Interviewer: The nanobody covers a largely hydrophobic surface, made mostly of strands, on the actinomycete sporulation protein SsgA.

The target sequence is: MESIRTAERELPVRLVLSFAASVSVPMRLHYAAHDPYAVRATFSPLGRQGTVEWVFSREVLAEGMTAHAGHGDIRVWPGVGAARDVLYIALSSPAGSALIEASLQDVRLFLDESQSVVPLGGESRQFDLDTEVAHLLAGG

The starting binder is: QLQLVESGGGLVQAGGSLRLSCTASGSTTSMGWFRQGPGKEREFVAYISTLFGSTLYADSVKGRFTISRDNAKNTLYLQMNSLKSEDTAVYYCAALENFLDPSTVWGKGTRVTVSS

This is the structural model for those sequences.
């Protein structure tokens, strides 16, 4: 039960500082069945001294693999040409914005693993199954 | 329109320290420092990400200069230690307002003179 209810992958990403400068930052992606619409991205830009967490729609991340997706605080889109192996993730908040370049293949692997936990498009059925289990345990 | 105001330049002896400040009037993606010495092209000194605090330094200043931000004051700092005569320059604050408009916004600069 426990091993099939989460997916997690850590990968280095490039944090863009200008169009000529970027730095590497570890990013950890986390998905759990109990929150089936969400992906948690945890960034460790200063190593263990601090982390930054962003929560966004799994569907937006998946759509962003092939087309420009998202709204407001989070936008995701694939690179083209020389950057065809890159996935762009743009983050915005009142404090500022950020642009992240991630390996498109690494994010694809994470999304595939997350679908083994809960299939894309099946998120509402996850709630239905949890409700059915709770009913059976209470009814017993 | 994003505006940047630098301060803290001055005359300092070699081996000394100086701290530069830059206050931004609005939201940024990243901020940094560039400098232009006598007869030279403007060169990169340091950058910091606004949201993540990640930093990047030119090799010539690593270990001597520290870039930081105070998010509450929307203010960028450059702590310059172990100053050398080649650090003499006009120092410019720079910012990237957002990624969709990649234009760099520049301050007017603050002069640092390092005497031998």
């Amino acid at each position: 039960m426990e091993s099939i209810r989460t997916a997690e992958r850590e990968l280095p990403v490039r944090l863009v500082l200008s169009f000529a400068a970027s730095v590497s930052v570890p990013m950890r992606l986390h998905y759990a069945a109990h929150d089936p619409y969400a992906v948690r991205a945890t960034f460790s830009p200063l190593g263990r001294q601090g982390t930054v967490e962003w929560v966004f729609s799994r569907e937006v991340l998946a759509e962003g693999m092939t087309a420009h997706a998202g709204h407001g605080d989070i936008r995701v889109w694939p690179g083209v040409g020389a950057a065809r192996d890159v996935l762009y993730i743009a983050l915005s908040s009142p404090a500022g914005s950020a642009l992240i370049e991630a390996s498109l293949q690494d994010v694809r692997l994470f999304l595939d693993e997350s679908q083994s936990v809960v299939p894309l498009g099946g998120e509402s059925r996850q709630f239905d199954l949890d409700t059915e289990v709770a009913h059976l345990l209470a009814g017993g | 329109q994003l505006q940047l105001v630098e301060s803290g330049g001055g005359l300092v002896q070699a081996g000394g320290s100086l701290r530069l400040s830059c206050t931004a009037s609005g939201s940024t993606t990243s901020m940094g420092w560039f400098r232009q010495g006598p007869g030279k092209e403007r060169e990169f000194v340091a950058y910091i990400s606004t949201l993540f605090g990640s930093t990047l330094y030119a090799d010539s200043v690593k270990g001597r200069f520290t870039i930081s931000r105070d998010n509450a004051k929307n203010t960028l700092y450059l702590q310059m230690n172990s100053l050398k005569s080649e650090d003499t320059a006009v120092y410019y604050c720079a910012a990237l307002e957002n990624f969709l408009d990649p234009s760099t916004v520049w301050g007017k600069g603050t002069r640092v003179t390092v005497s031998s």

How should I read the comparisons?

Designer: Every structure and binding effect here comes from computation, not experiment. Numbering runs sequentially along each chain, not by an antibody scheme.

Interviewer: Binder G53 has no steady target contact. Could you help me understand how G53D affects recognition?

Designer: Predicted recognition suffers badly, and no reliable binding mode emerges. The turn may need glycine's flexibility or small size.

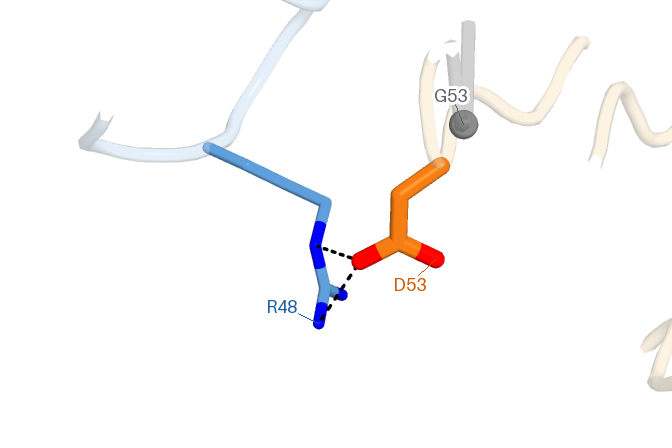
G53D is shown near target R48, with the old side chain gray, the new one orange and target residues blue. The close-ups each come from a single predicted structure, whose polar contacts are dashed; the text goes by what most predictions agree on, which may be fewer bonds.

Interviewer: Is G53V, at that same glycine, favourable or unfavourable?

Designer: Strongly unfavourable in the prediction, with no dependable placement. Charged and hydrophobic replacements both fail, suggesting that a side chain itself is the problem.

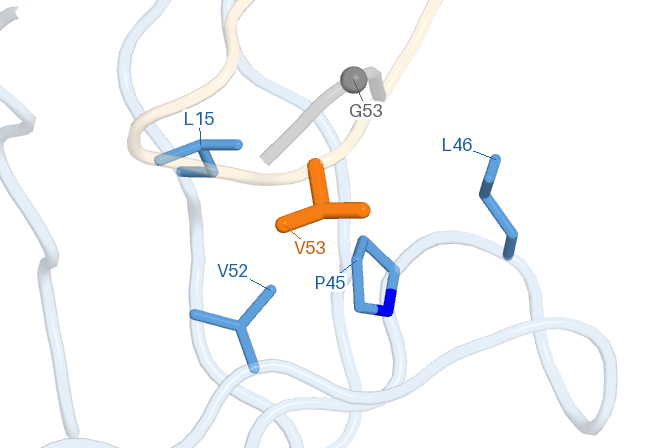
G53V is laid onto the earlier design's pose beside target L15, P45, L46 and V52.

Interviewer: Binder T28 shares a backbone hydrogen bond with target S97. Where does T28L land relative to the running best?

Designer: Far below it, with an uncertain modelled pose. Leucine has the same backbone groups, so that bond alone doesn't explain the loss.

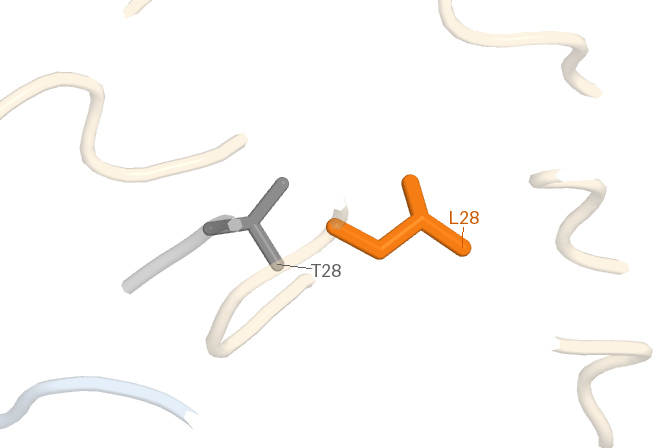
T28L is shown with no target residue close enough to draw.

Interviewer: Binder T29 rests against target S97 and hydrogen-bonds to it. What's the effect of T29W?

Designer: Sharply negative, as computed. The candidate finds no convincing position, perhaps because tryptophan is too large for this strand edge.

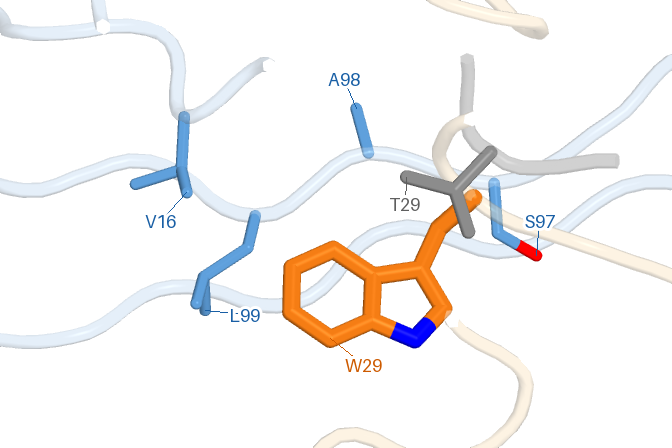
T29W is shown with target V16, S97, A98 and L99.

Interviewer: Binder F52 sits among target L15, F43, P45, V52, L91 and I100. What's the verdict on F52L?

Designer: Unfavourable, with weaker predicted binding. Leucine gains target A98 but loses P45 and L91, and binder T29 stops packing against target S97. It probably fills this hydrophobic pocket less completely.

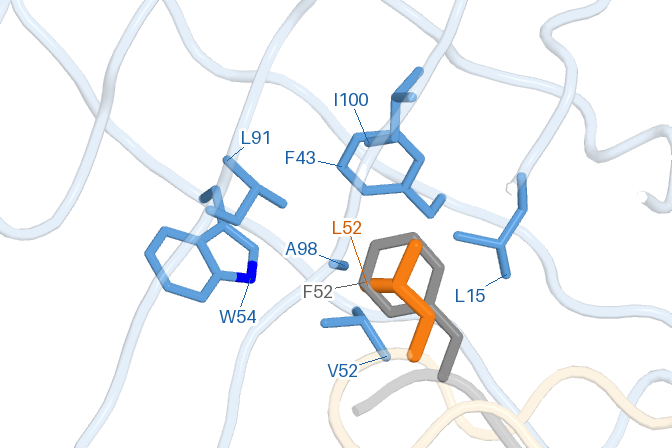
F52L is shown among target L15, F43, V52, L91, A98 and I100.

Interviewer: Binder S30 touches target L17 and hydrogen-bonds to its backbone. Would S30F strengthen the grip?

Designer: No, the predicted grip weakens greatly, leaving the pose unresolved. Phenylalanine lacks serine's hydroxyl and probably crowds the strand.

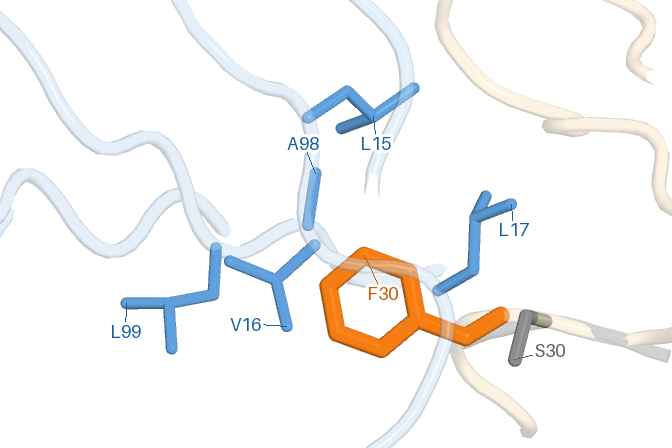
S30F is shown with target L15, V16, L17, A98 and L99.

Interviewer: Binder S49 lies against target L15. How does S49A affect recognition?

Designer: Predicted recognition improves, and this becomes the running best. Alanine keeps the same contact, and its methyl group plausibly suits a leucine neighbour better than a hydroxyl does.

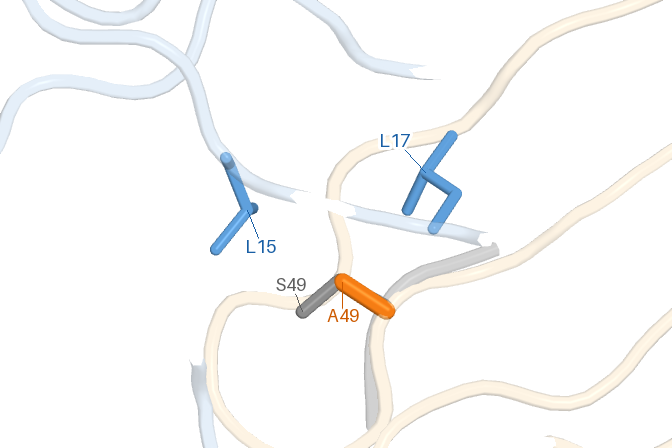
S49A is shown beside target L15 and L17.

Interviewer: Back at the binder serine bonded to target L17's backbone, is S30R favourable or unfavourable?

Designer: Very unfavourable in the model, with no trustworthy arrangement. Together with S30F, that suggests a tight space suited to a small hydrogen-bonding residue.

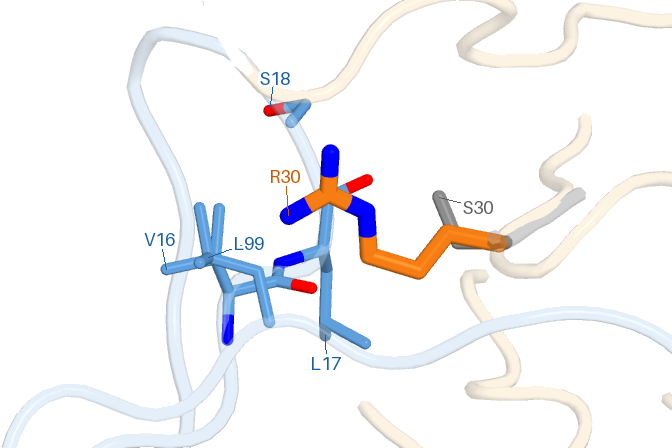
S30R is laid onto the earlier design's pose near target V16, L17, S18 and L99.

Interviewer: Binder S27 only grazes target G96 and S97. Where does S27F land?

Designer: Far below the running best, without a settled predicted pose. Such light contacts don't explain why, though a ring might disturb the binder loop.

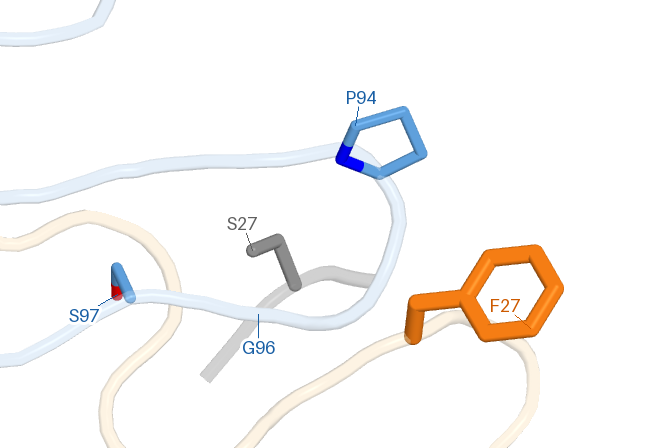
S27F is shown near target P94, G96 and S97.

Interviewer: Binder Y47 covers target L17, S18 and A21. What's the effect of Y47R?

Designer: Strongly negative for predicted binding. Arginine retains only target L17. A flexible, charged chain seems a poor substitute for a broad ring on this uncharged patch.

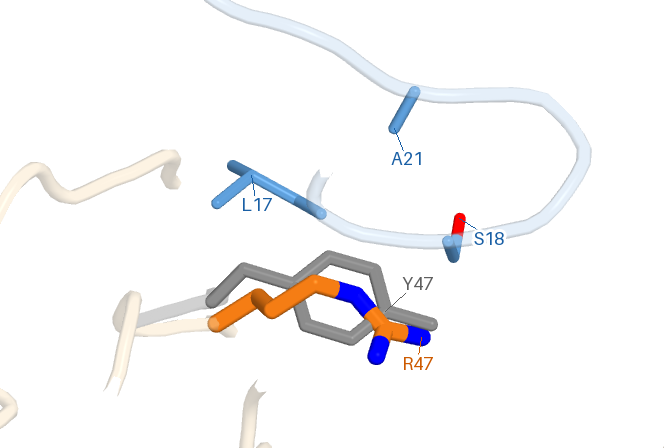
Y47R is shown with target L17, S18 and A21.

Interviewer: Binder L96 brushes target V16, L17 and S18. What's the verdict on L96Y?

Designer: Neutral. Predicted binding is about the same, so leucine stays. Tyrosine settles against target S18 and binder F52 picks up target P45, without a clear net benefit.

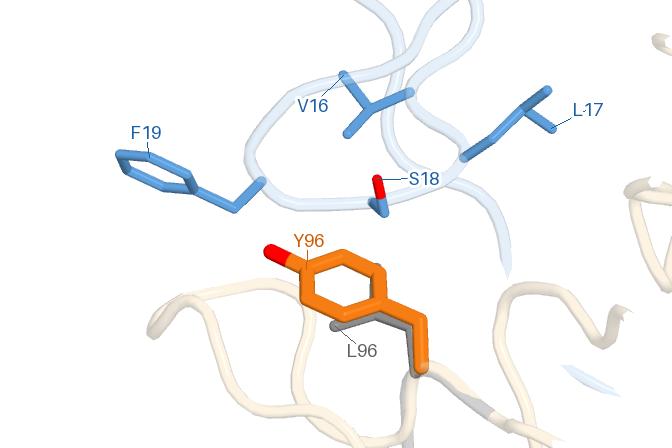
L96Y is shown beside target V16, L17, S18 and F19.

Interviewer: Binder L56 leans on target L17 and V23. Would L56Y strengthen the grip?

Designer: No, the expected grip is much weaker. Tyrosine meets target L15 and V23, and the binder shifts, bringing its F34 onto target S18 and A21. Binder S30 leaves target L17 to bond with target S97's backbone, while binder T28 loses its backbone bond. The larger ring may push the interface out of register.

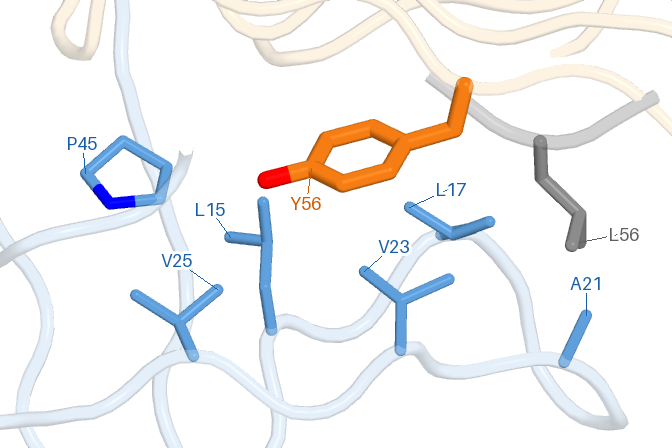
L56Y is shown among target L15, L17, A21, V23, V25 and P45.

Interviewer: Returning to the binder leucine that skims target V16, L17 and S18, how does L96K affect recognition?

Designer: Computed recognition suffers severely, and the placement becomes unreliable. Since the bulkier tyrosine is tolerated, burying a charge is a likelier problem than size.

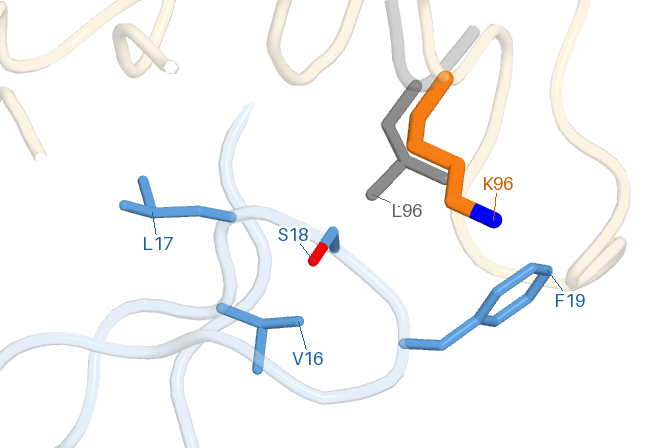
L96K is shown with target V16, L17, S18 and F19.

Interviewer: Binder I48 hardly reaches target L17. Is I48F favourable or unfavourable?

Designer: Highly unfavourable, with no well-defined complex predicted. This framework position usually faces the nanobody core, so extra bulk might distort the strand carrying binder Y47 and A49.

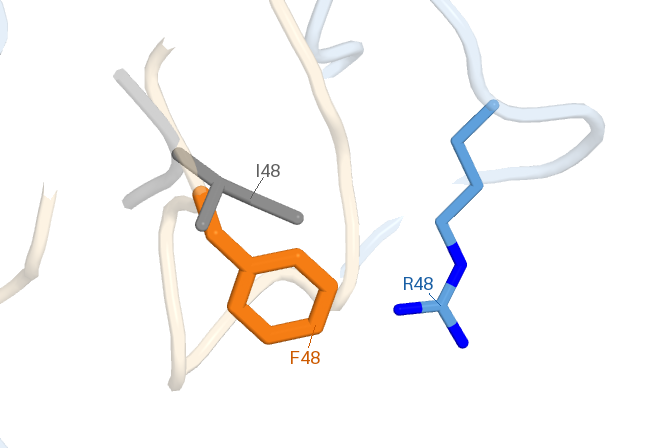
I48F is shown with target R48.

Interviewer: In the running best, binder F99 contacts target W77, A90 and L99. Where does F99P land?

Designer: Above it in the prediction, so the mutation is kept alongside S49A. Proline touches target A90, S97 and L99, and binder L100 takes over target W77, although binder T29 loses its hydrogen bond to target S97. Proline may hold the loop in a useful shape.

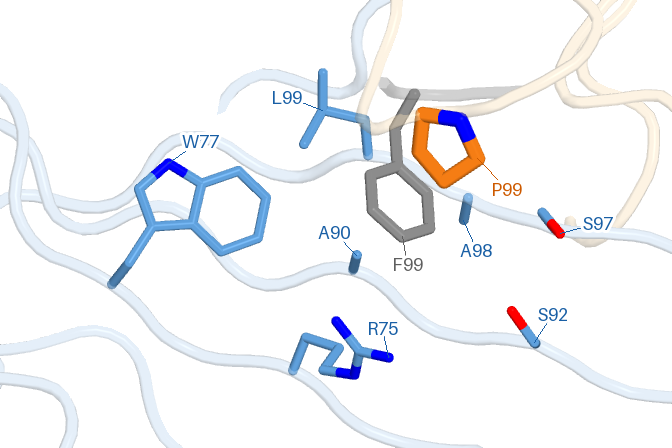
F99P is shown among target W77, A90, S97 and L99.

Interviewer: Binder L96 now lightly touches target V16 and L17. What's the effect of L96F?

Designer: Positive for predicted binding, making this the running best. The ring rests on target S18. Binder P99 trades target A90 and S97 for V16, S18 and a backbone hydrogen bond with target F19, while binder L100 leaves target W77. The gain may come from reseating the loop. L96Y lacks the accompanying proline, so the difference cannot be pinned on tyrosine's hydroxyl.

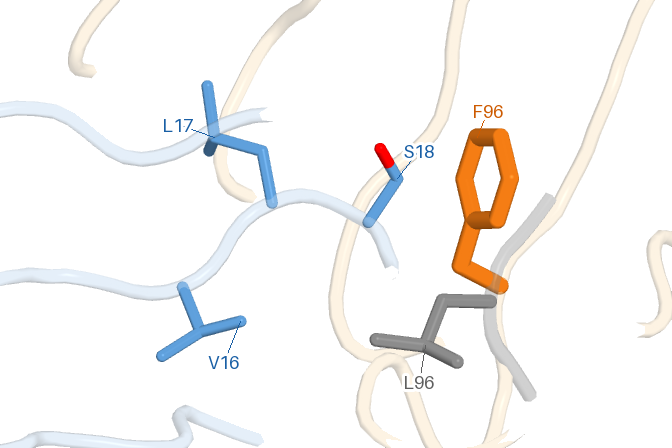
L96F is shown beside target V16, L17 and S18.

Interviewer: Binder L56 still meets target L17 and V23. What's the verdict on L56M?

Designer: Unfavourable, with far weaker predicted binding. Methionine keeps both neighbours and adds target A21, so contacts don't explain it. With tyrosine also faring badly, leucine's compact, branched shape may matter.

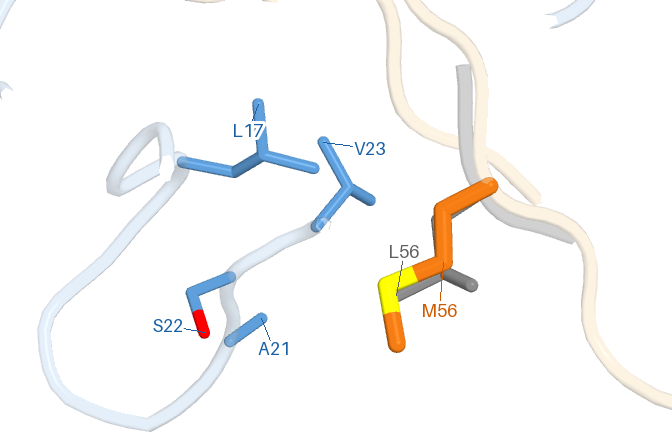
L56M is shown with target L17, A21, S22 and V23.

Interviewer: Binder F52 occupies the pocket lined by target L15, F43, P45, V52, L91 and I100. Would F52Y strengthen the grip?

Designer: No, the modelled grip is far weaker, with no credible pose. The pocket probably cannot accommodate a hydroxyl, while leucine seems to underfill it.

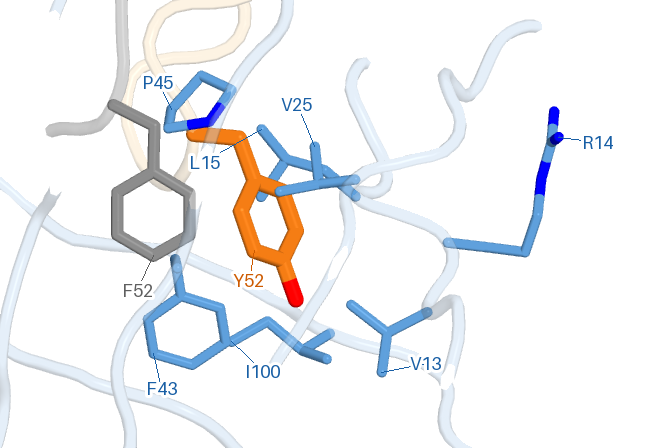
F52Y is laid onto the earlier design's pose among target L15, V25, F43, P45 and I100.

Interviewer: Which candidate is best overall?

Designer: The one carrying S49A, F99P and L96F. It ranks far above the start, and its interface is predicted with confidence.

Its sequence is: QLQLVESGGGLVQAGGSLRLSCTASGSTTSMGWFRQGPGKEREFVAYIATLFGSTLYADSVKGRFTISRDNAKNTLYLQMNSLKSEDTAVYYCAAFENPLDPSTVWGKGTRVTVSS

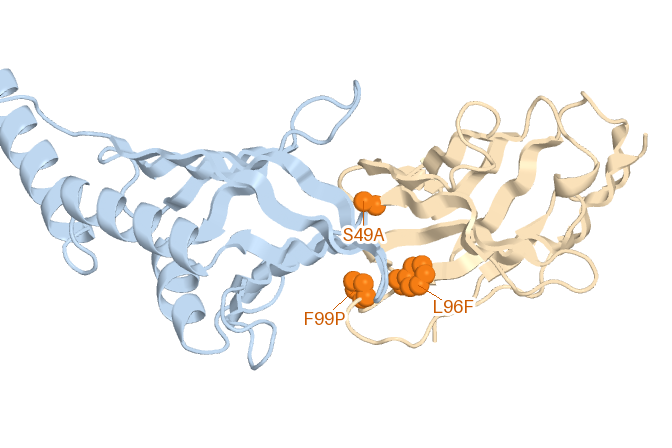
The whole final complex shows the target in pale blue and the binder in pale orange, with A49, F96 and P99 as orange spheres.

Interviewer: So what does this target want from a binder?

Designer: The predictions favour closely fitted hydrophobic side chains: binder F52 in the pocket around target F43 and I100, binder L56 against target L17 and V23, and a small, nonpolar binder A49 beside target L15. Binder Y47 supplies a ring over target L17, S18 and A21, with a hydrogen bond to that serine in the best design.

They also favour hydrogen bonds to the target's backbone, from binder T28 to target S97, binder S30 to target L17, and binder P99 to target F19. That last bond appears when the proline is paired with an aromatic binder F96.

On the binder, they argue against replacing G53, adding bulk at positions 27 to 30 or 48, placing positive charge at 30, 47 or 96, and assuming that similar side chains are interchangeable at 52 or 56.